Designing a Minibinder Against Coenzyme PQQ Synthesis Protein D

The target is coenzyme PQQ synthesis protein D: MEQKINIKNTYCQSEDVVAREIHGEFIIIPITSGIGDLEDELYTLNETGKNIWDRLDGKKSLKEIAMELSKEFDAPLEEIEKDVAGLTEELLVRRIVLEV

The starting design is a helical minibinder of 94 residues: SYENMSFEEIVSAVKEIFENKSDEEIIESMKEILKEAKPKARLAALKLLHRLIKRMPIERAKKMVEIYEYLKEIDKEKGEKWLKKYKKYIKENQ

Computed backbone of the complex, before any changes:
Amino acid sequence: MEQKINIKNTYCQSEDVVAREIHGEFIIIPITSGIGDLEDELYTLNETGKNIWDRLDGKKSLKEIAMELSKEFDAPLEEIEKDVAGLTEELLVRRIVLEV
Amino acid sequence: SYENMSFEEIVSAVKEIFENKSDEEIIESMKEILKEAKPKARLAALKLLHRLIKRMPIERAKKMVEIYEYLKEIDKEKGEKWLKKYKKYIKENQ
């Protein structure tokens, strides 16, 4: 089942992942079976991705996260919203984050 | 021993093994992990192993076949699945 991202909704990190820096990469390792082709994958985050990941706490909406990052990095909100929504969608498909 | 480690501890152990040990020691340590680790920790180790395989030189990656063949010996169904993925990767990248 495919889930769609809503920027006004709230998402949280799954408890069934390991997130660690390994050989200079920040890697997320899901420890439960995913859906079909995704069950064996792990996900790598760049610096922007890690900043988004750290804020996926089940309390802030994606829009609120984007506003915080836009202010912190003095970057266009529209650009940050695309990054936040895009990453969260990829993580949701992989069961690495959950809609709250 | 690995049987009492959480999946987080096992991921940390795999990282340290690959950072600090020879290829021969890596192979033997990974076999021990696959044999002893609890199911969730074993899966995390396999996912990390396969990622590390894809990040190393292909000639080094070929040496690691022994780990996948060992998995097949202890868990035929999962071992066949993972060995197939490994062989496909090696074939496509040599």

The site spans the target's strands and adjoining loops. It offers nonpolar side chains, including Val18, Ile22, Ile29, Ile31 and Leu42, alongside charged ones such as Glu25 and Asp40. The binder meets it with helix 1 (Phe7, Glu8, Val11, Lys15), helix 3 (Lys40, Lys47, Leu48, Arg51, Arg55) and helix 5 (Trp82, Lys85).

All structures and outcomes here are predictions, with no experimental measurements behind them. Each round is compared with the baseline, the best design up to that point.

Round 1. K15Y/A44W is predicted to be damaging. In the baseline, binder Lys15 hydrogen-bonds to the backbone of target Glu21, while binder Ala44 just grazes target Ile29 and Ile31. The variant cannot be placed reliably on the target. Tryptophan may be too bulky for the space, and tyrosine may forfeit the hydrogen bond, but their effects cannot be separated.

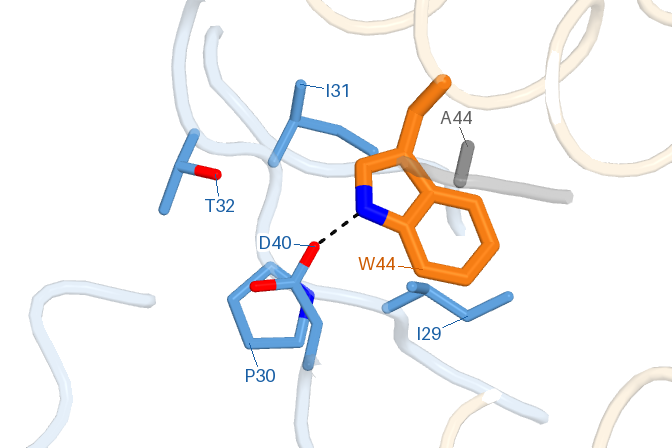
A44W near target Ile29, Pro30 and Ile31, with the old side chain in gray, the new one in orange and target residues in blue. Dashes in these pictures mark polar contacts in a single prediction; the text follows the consensus of the predictions, so the two can differ.

Round 2. K47R/R51L is predicted to be tolerated, ranking about level with the baseline, which stays. Binder Arg47 keeps lysine's contacts with target Ile29 and the Pro30 backbone, but exchanges those with Glu39 and Asp40 for a hydrogen bond to the Thr32 backbone. Binder Leu51 gives up a salt bridge to target Glu25 and a hydrogen bond to Thr44, while keeping Leu42 and adding Ile27. Nonpolar packing plausibly offsets the polar losses.

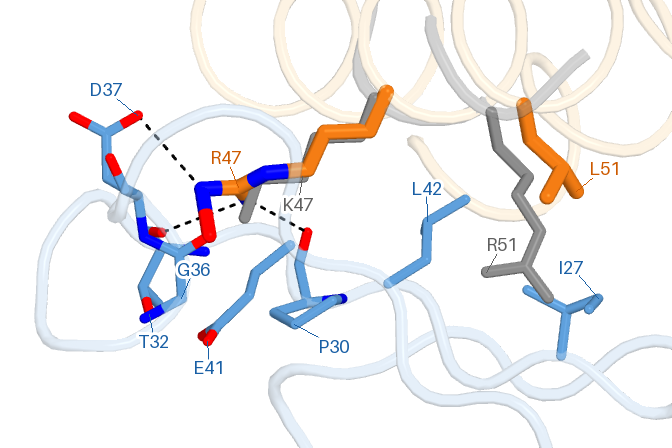
K47R/R51L with target Ile27, Pro30, Thr32 and Leu42.

Round 3. K47R/R55N ranks lower. No trustworthy model of this complex emerges, but asparagine is neutral and cannot reproduce the salt bridge from binder Arg55 to target Glu25. Since K47R is part of a tolerated pair in round 2, R55N is the likelier cause, though it is not tested alone.

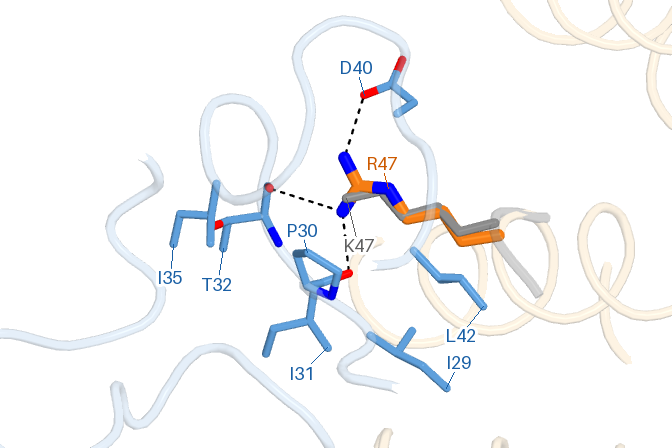
K47R beside target Ile29, Pro30, Thr32 and Asp40.

Round 4. With V11K/R51F, predicted affinity is lower. Binder Val11 normally rests against target Val18 and Ile29, and binder Arg51 pairs with target Glu25. The new contacts are uncertain. Burying a lysine's charge against nonpolar side chains is generally costly and could explain the result, although phenylalanine may contribute.

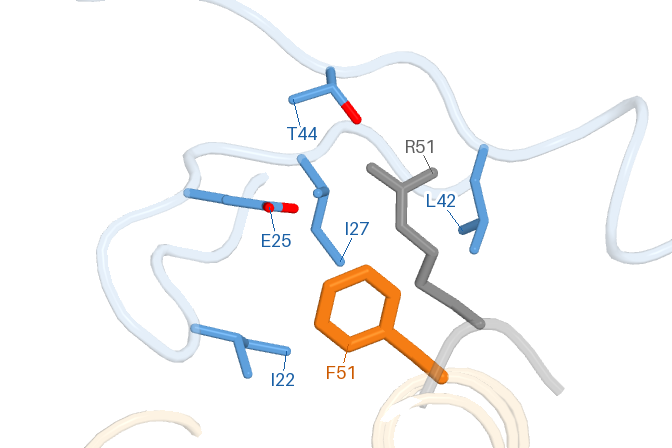
R51F among target Ile22, Glu25, Ile27 and Leu42.

Round 5. The V11I/R55L variant is predicted to bind more weakly. Its position on the target is unresolved. Isoleucine adds bulk where binder Val11 meets target Val18 and Ile29, and leucine removes the charge facing target Glu25. The parallel with round 3 suggests that this salt bridge matters, without excluding crowding at binder position 11.

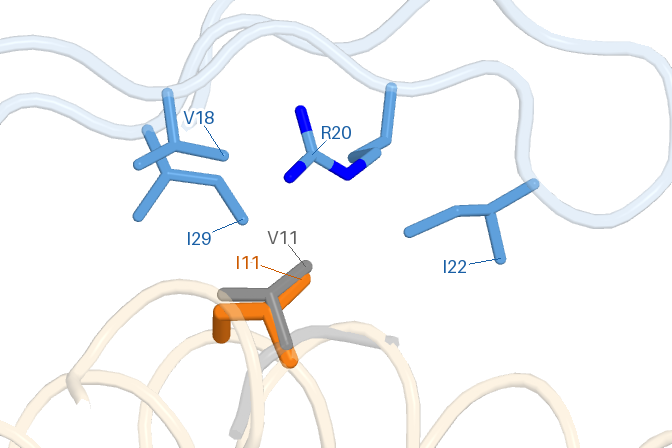
V11I near target Val18, Arg20, Ile22 and Ile29.

Round 6. F7L/L48M ranks below the baseline. Before the edits, binder Phe7 lies against target Val18 and Ile31, and binder Leu48 against target Ile22. Both replacements remain hydrophobic but differ in shape. With no dependable arrangement for the variant, the contacts do not explain the decline.

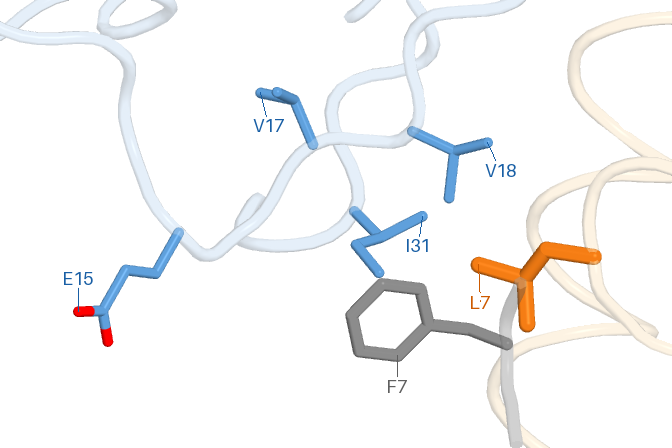
F7L beside target Val17, Val18 and Ile31.

Round 7. For V11R/K85H, the prediction is weaker binding. The bound geometry is again uncertain. As in round 4, a long, charged side chain replaces the valine facing target Val18 and Ile29. Histidine, shorter than lysine and mostly neutral, is also unlikely to maintain the salt bridge from binder Lys85 to target Asp40. Either could be responsible.

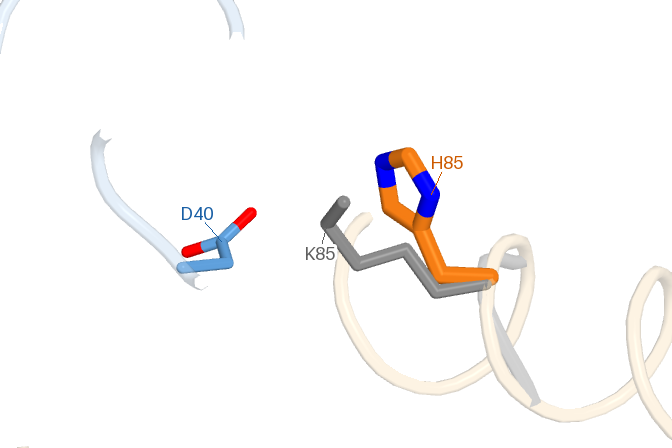
K85H and target Asp40, with the variant laid onto the earlier design's pose.

Round 8. S12D is predicted to bind far more tightly and becomes the baseline. Binder Ser12, on helix 1, only brushes target Arg20, whereas aspartate forms a salt bridge with it. Binder Trp82 also gains contact with target Leu38. As the only edit, S12D earns the credit, most likely because it gives a positive target side chain a negative partner.

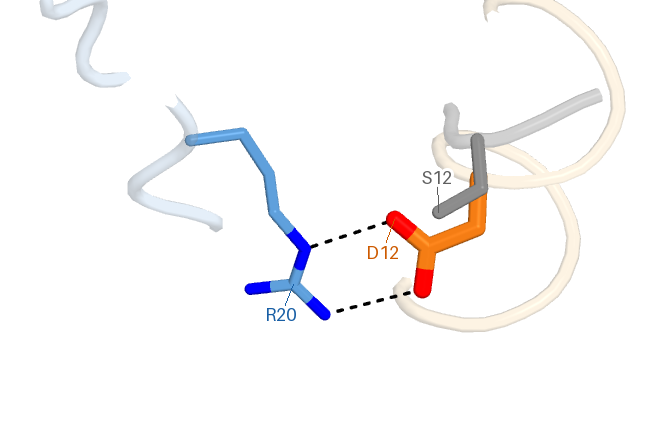
S12D facing target Arg20.

Round 9. Under L43K/K47R, the modelled interface deteriorates. Binder Leu43 lightly touches target Ile31, but Lys43 finds no lasting partner. Binder Arg47 keeps target Leu42 but leaves Ile29 and Pro30 for the backbone of Leu38 and Glu39. Binder Lys40 and Trp82 also lose their packing against target Ile31 and Leu38, respectively. New contacts elsewhere with target Ile22 and Ile29 apparently do not compensate.

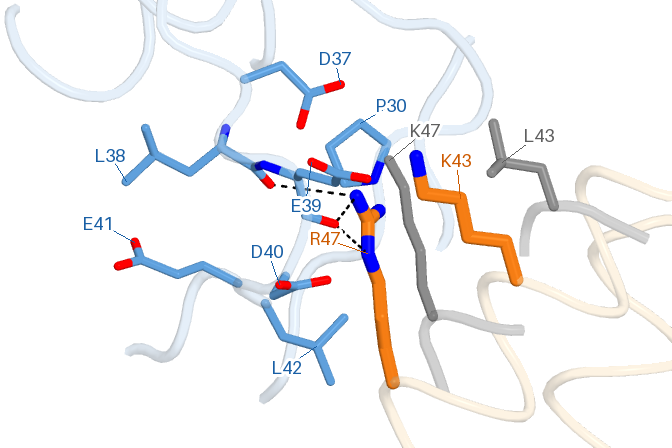
L43K/K47R with target Pro30, Leu38, Glu39 and Leu42.

Round 10. K40V/K81Y lowers predicted affinity. Binder Lys40 lies against target Ile31, which the shorter valine scarcely reaches. On helix 5, binder Lys81 contacts target Leu38, while tyrosine makes no consistent contact. Both losses suggest that lysine can be useful for its long hydrocarbon stem as well as its charge.

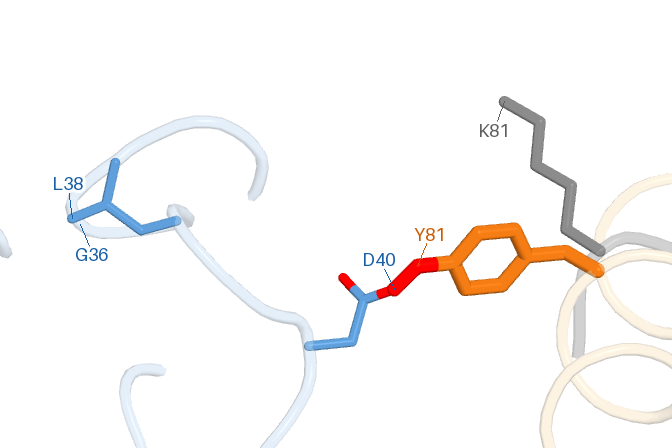
K81Y near target Gly36, Leu38 and Asp40.

Round 11. With K47R/R51W, the modelled interface improves, and both edits join Asp12 in the baseline. Binder Trp51 surrenders the salt bridge to target Glu25 but spreads across Ile22, Glu25, Ile27 and Leu42. Binder Arg47 leaves target Leu42, packs against Ile29 and Pro30, and adds a hydrogen bond to the backbone of Thr32, a residue that binder Leu43 now touches too. This pair differs from that of round 2 only in having tryptophan for leucine, which points to the broad ring, although the baseline has also changed.

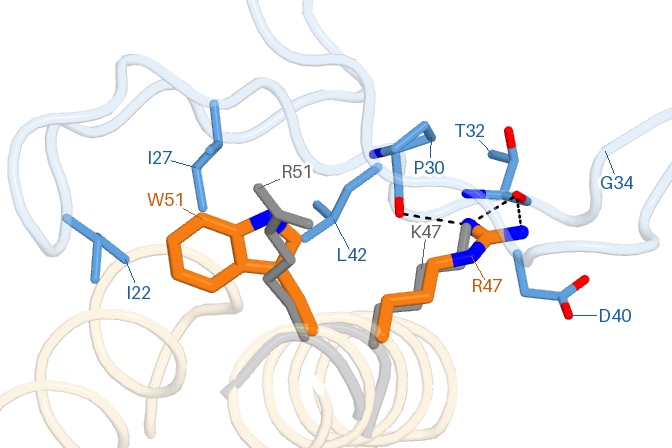
K47R/R51W with target Ile22, Ile27, Pro30, Thr32 and Leu42.

Round 12. D12Y/K15A is predicted to be severely damaging. Binder Tyr12 loses the salt bridge to target Arg20 and finds no stable substitute. Binder Ala15 still touches target Ile22 but lacks the amino group that bonds to the Glu21 backbone. Stripping neighboring polar anchors from helix 1 probably accounts for the large drop.

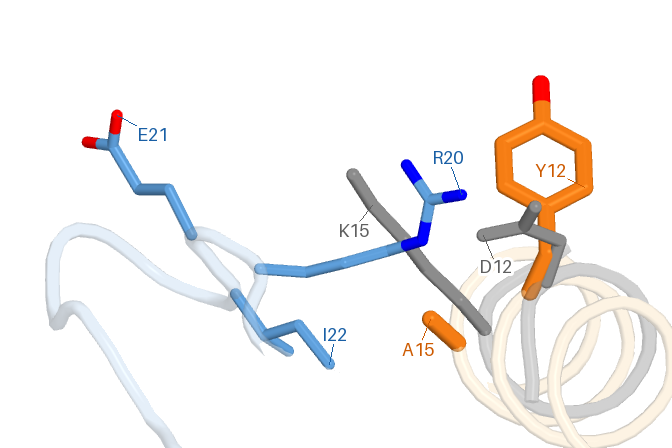
D12Y/K15A beside target Arg20, Glu21 and Ile22.

Round 13. F7D/W51L ranks far lower. Binder Asp7 retains target Ile31 but loses Val18, and brings a charge to a nonpolar patch. Binder Leu51 holds target Ile27 and Leu42 but no longer covers Ile22 or Glu25. The combined cost seems to outweigh added packing of binder Asp12 with target Arg20 and binder Lys40 with target Thr32.

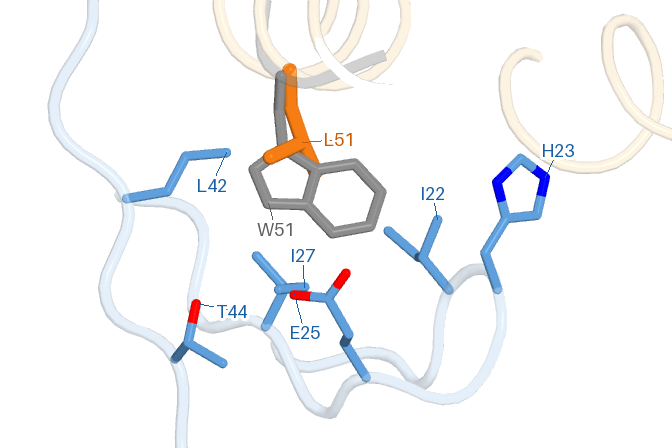
W51L among target Ile22, Glu25, Ile27 and Leu42.

Round 14. D12L is predicted to bind more weakly. Leucine is branched like aspartate but uncharged, and no steady contact replaces the salt bridge to target Arg20. The hydrogen bond from binder Lys15 to the target Glu21 backbone also disappears, suggesting that Asp12 helps seat this stretch of helix 1.

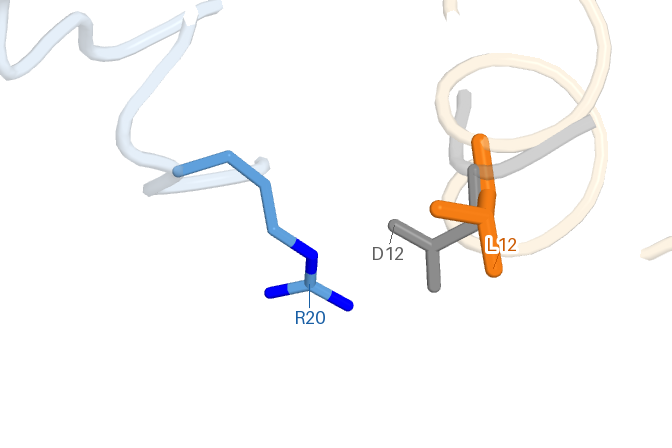
D12L facing target Arg20.

Round 15. Predicted affinity is lower with D12N. Binder Asn12 still reaches target Arg20, but through a hydrogen bond instead of a salt bridge. Because asparagine nearly matches aspartate in size and shape, this is the cleanest indication that the negative charge itself matters. Asp12 stays.

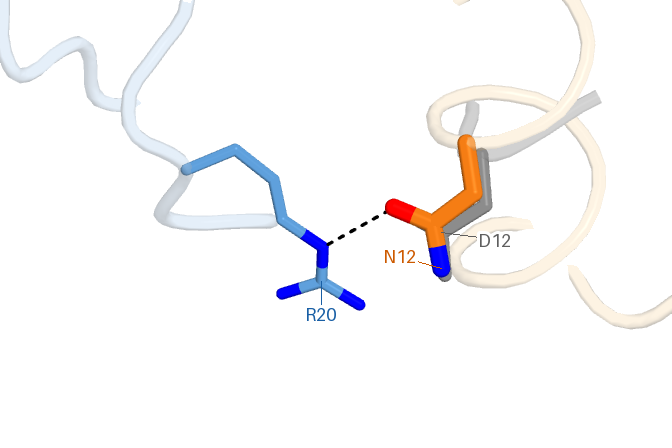
D12N facing target Arg20.

Round 16. F7P/R47W is predicted to be advantageous, and both edits enter the baseline. Binder Pro7 keeps target Ile31 but releases Val18; it sits near the start of helix 1, where proline is generally easier to accommodate. Binder Trp47 abandons target Ile29 and the backbone hydrogen bonds to Pro30 and Thr32, lying instead against Pro30, Asp37, Asp40 and Leu42. Binder Val11 and Leu43 gain contact with target Arg20 and Ile31, respectively, and binder Lys54 forms a salt bridge with target Glu41. Broader coverage of the loop may explain the gain, but neither edit is isolated.

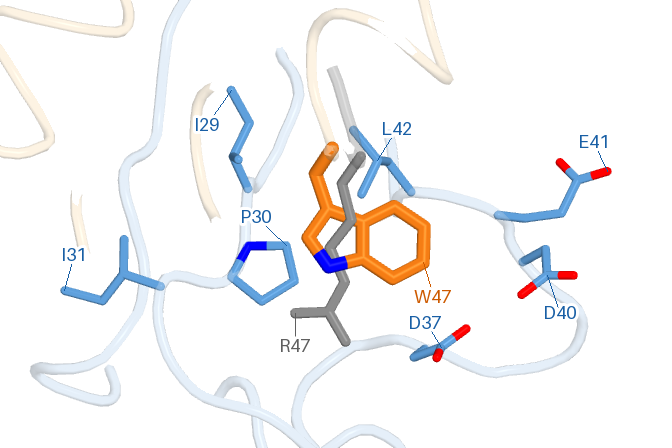
R47W among target Pro30, Asp37, Asp40 and Leu42.

Round 17. K40Y/A44W is predicted to bind far more weakly, so the baseline stands. There, binder Lys40 forms a salt bridge with target Asp16 and leans on Ile31, while binder Ala44 skims target Ile29, Pro30 and Ile31. The variant yields no reliable complex. A44W also appears in round 1, making crowding a reasonable suspicion, possibly compounded here by the lost charge.

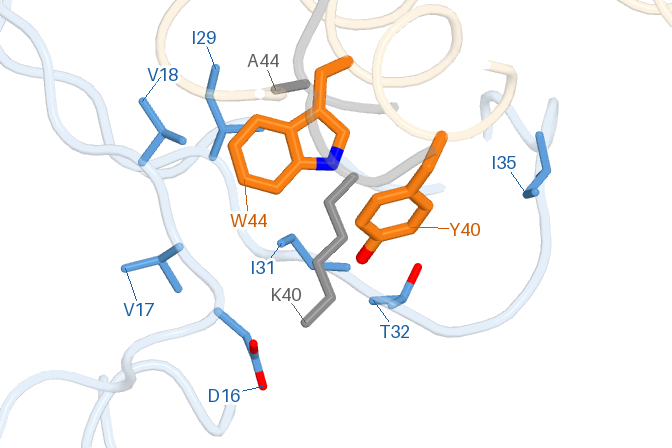
K40Y/A44W near target Asp16, Val18, Ile29 and Ile31.

The best design overall is that of round 16. It carries F7P/S12D/K47W/R51W relative to the start and is predicted to bind far more tightly, with a confidently modelled interface.

Its sequence is: SYENMSPEEIVDAVKEIFENKSDEEIIESMKEILKEAKPKARLAALWLLHWLIKRMPIERAKKMVEIYEYLKEIDKEKGEKWLKKYKKYIKENQ

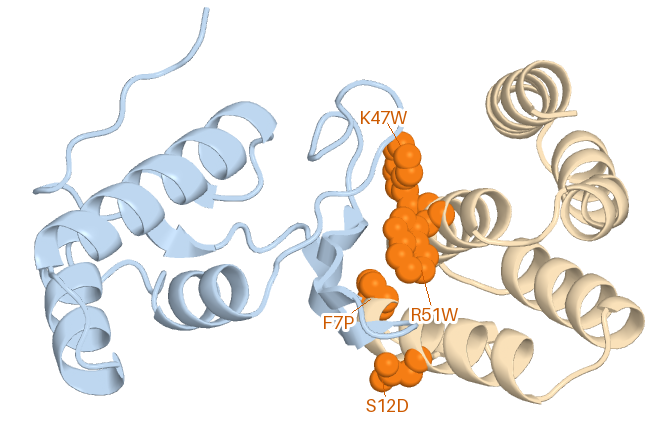
The whole final complex, with the target in pale blue, the binder in pale orange and the side chains that differ from the start as orange spheres.

Against this target, the predictions favor broad nonpolar packing bordered by complementary charges. On binder helix 3, they favor tryptophan at position 51, over target Ile22, Ile27 and Leu42, and at position 47, against target Pro30 and the loop around Asp40, though each arrives with another edit. Binder Pro7, Val11, Leu43 and Leu48 supply smaller nonpolar side chains for the surface formed by target Val18, Ile22, Ile29 and Ile31.

The best-supported preference is aspartate at binder position 12, opposite target Arg20, where serine, leucine and asparagine all rank lower. Long, positive side chains suit binder positions 40, 54, 55 and 85, which pair with target Asp16, Glu41, Glu25 and Asp40, respectively. Binder Lys15 adds a hydrogen bond to the target Glu21 backbone.

The cautions rest on paired edits and are less certain. In the binder, the predictions disfavor a bulky ring at position 44, positive charge at 11 or 43, negative charge at 7, a smaller side chain in place of Trp51, and removal of Lys15, Lys40 or Arg55. Giving up a polar contact appears worthwhile mainly where the replacement covers more of the target's surface.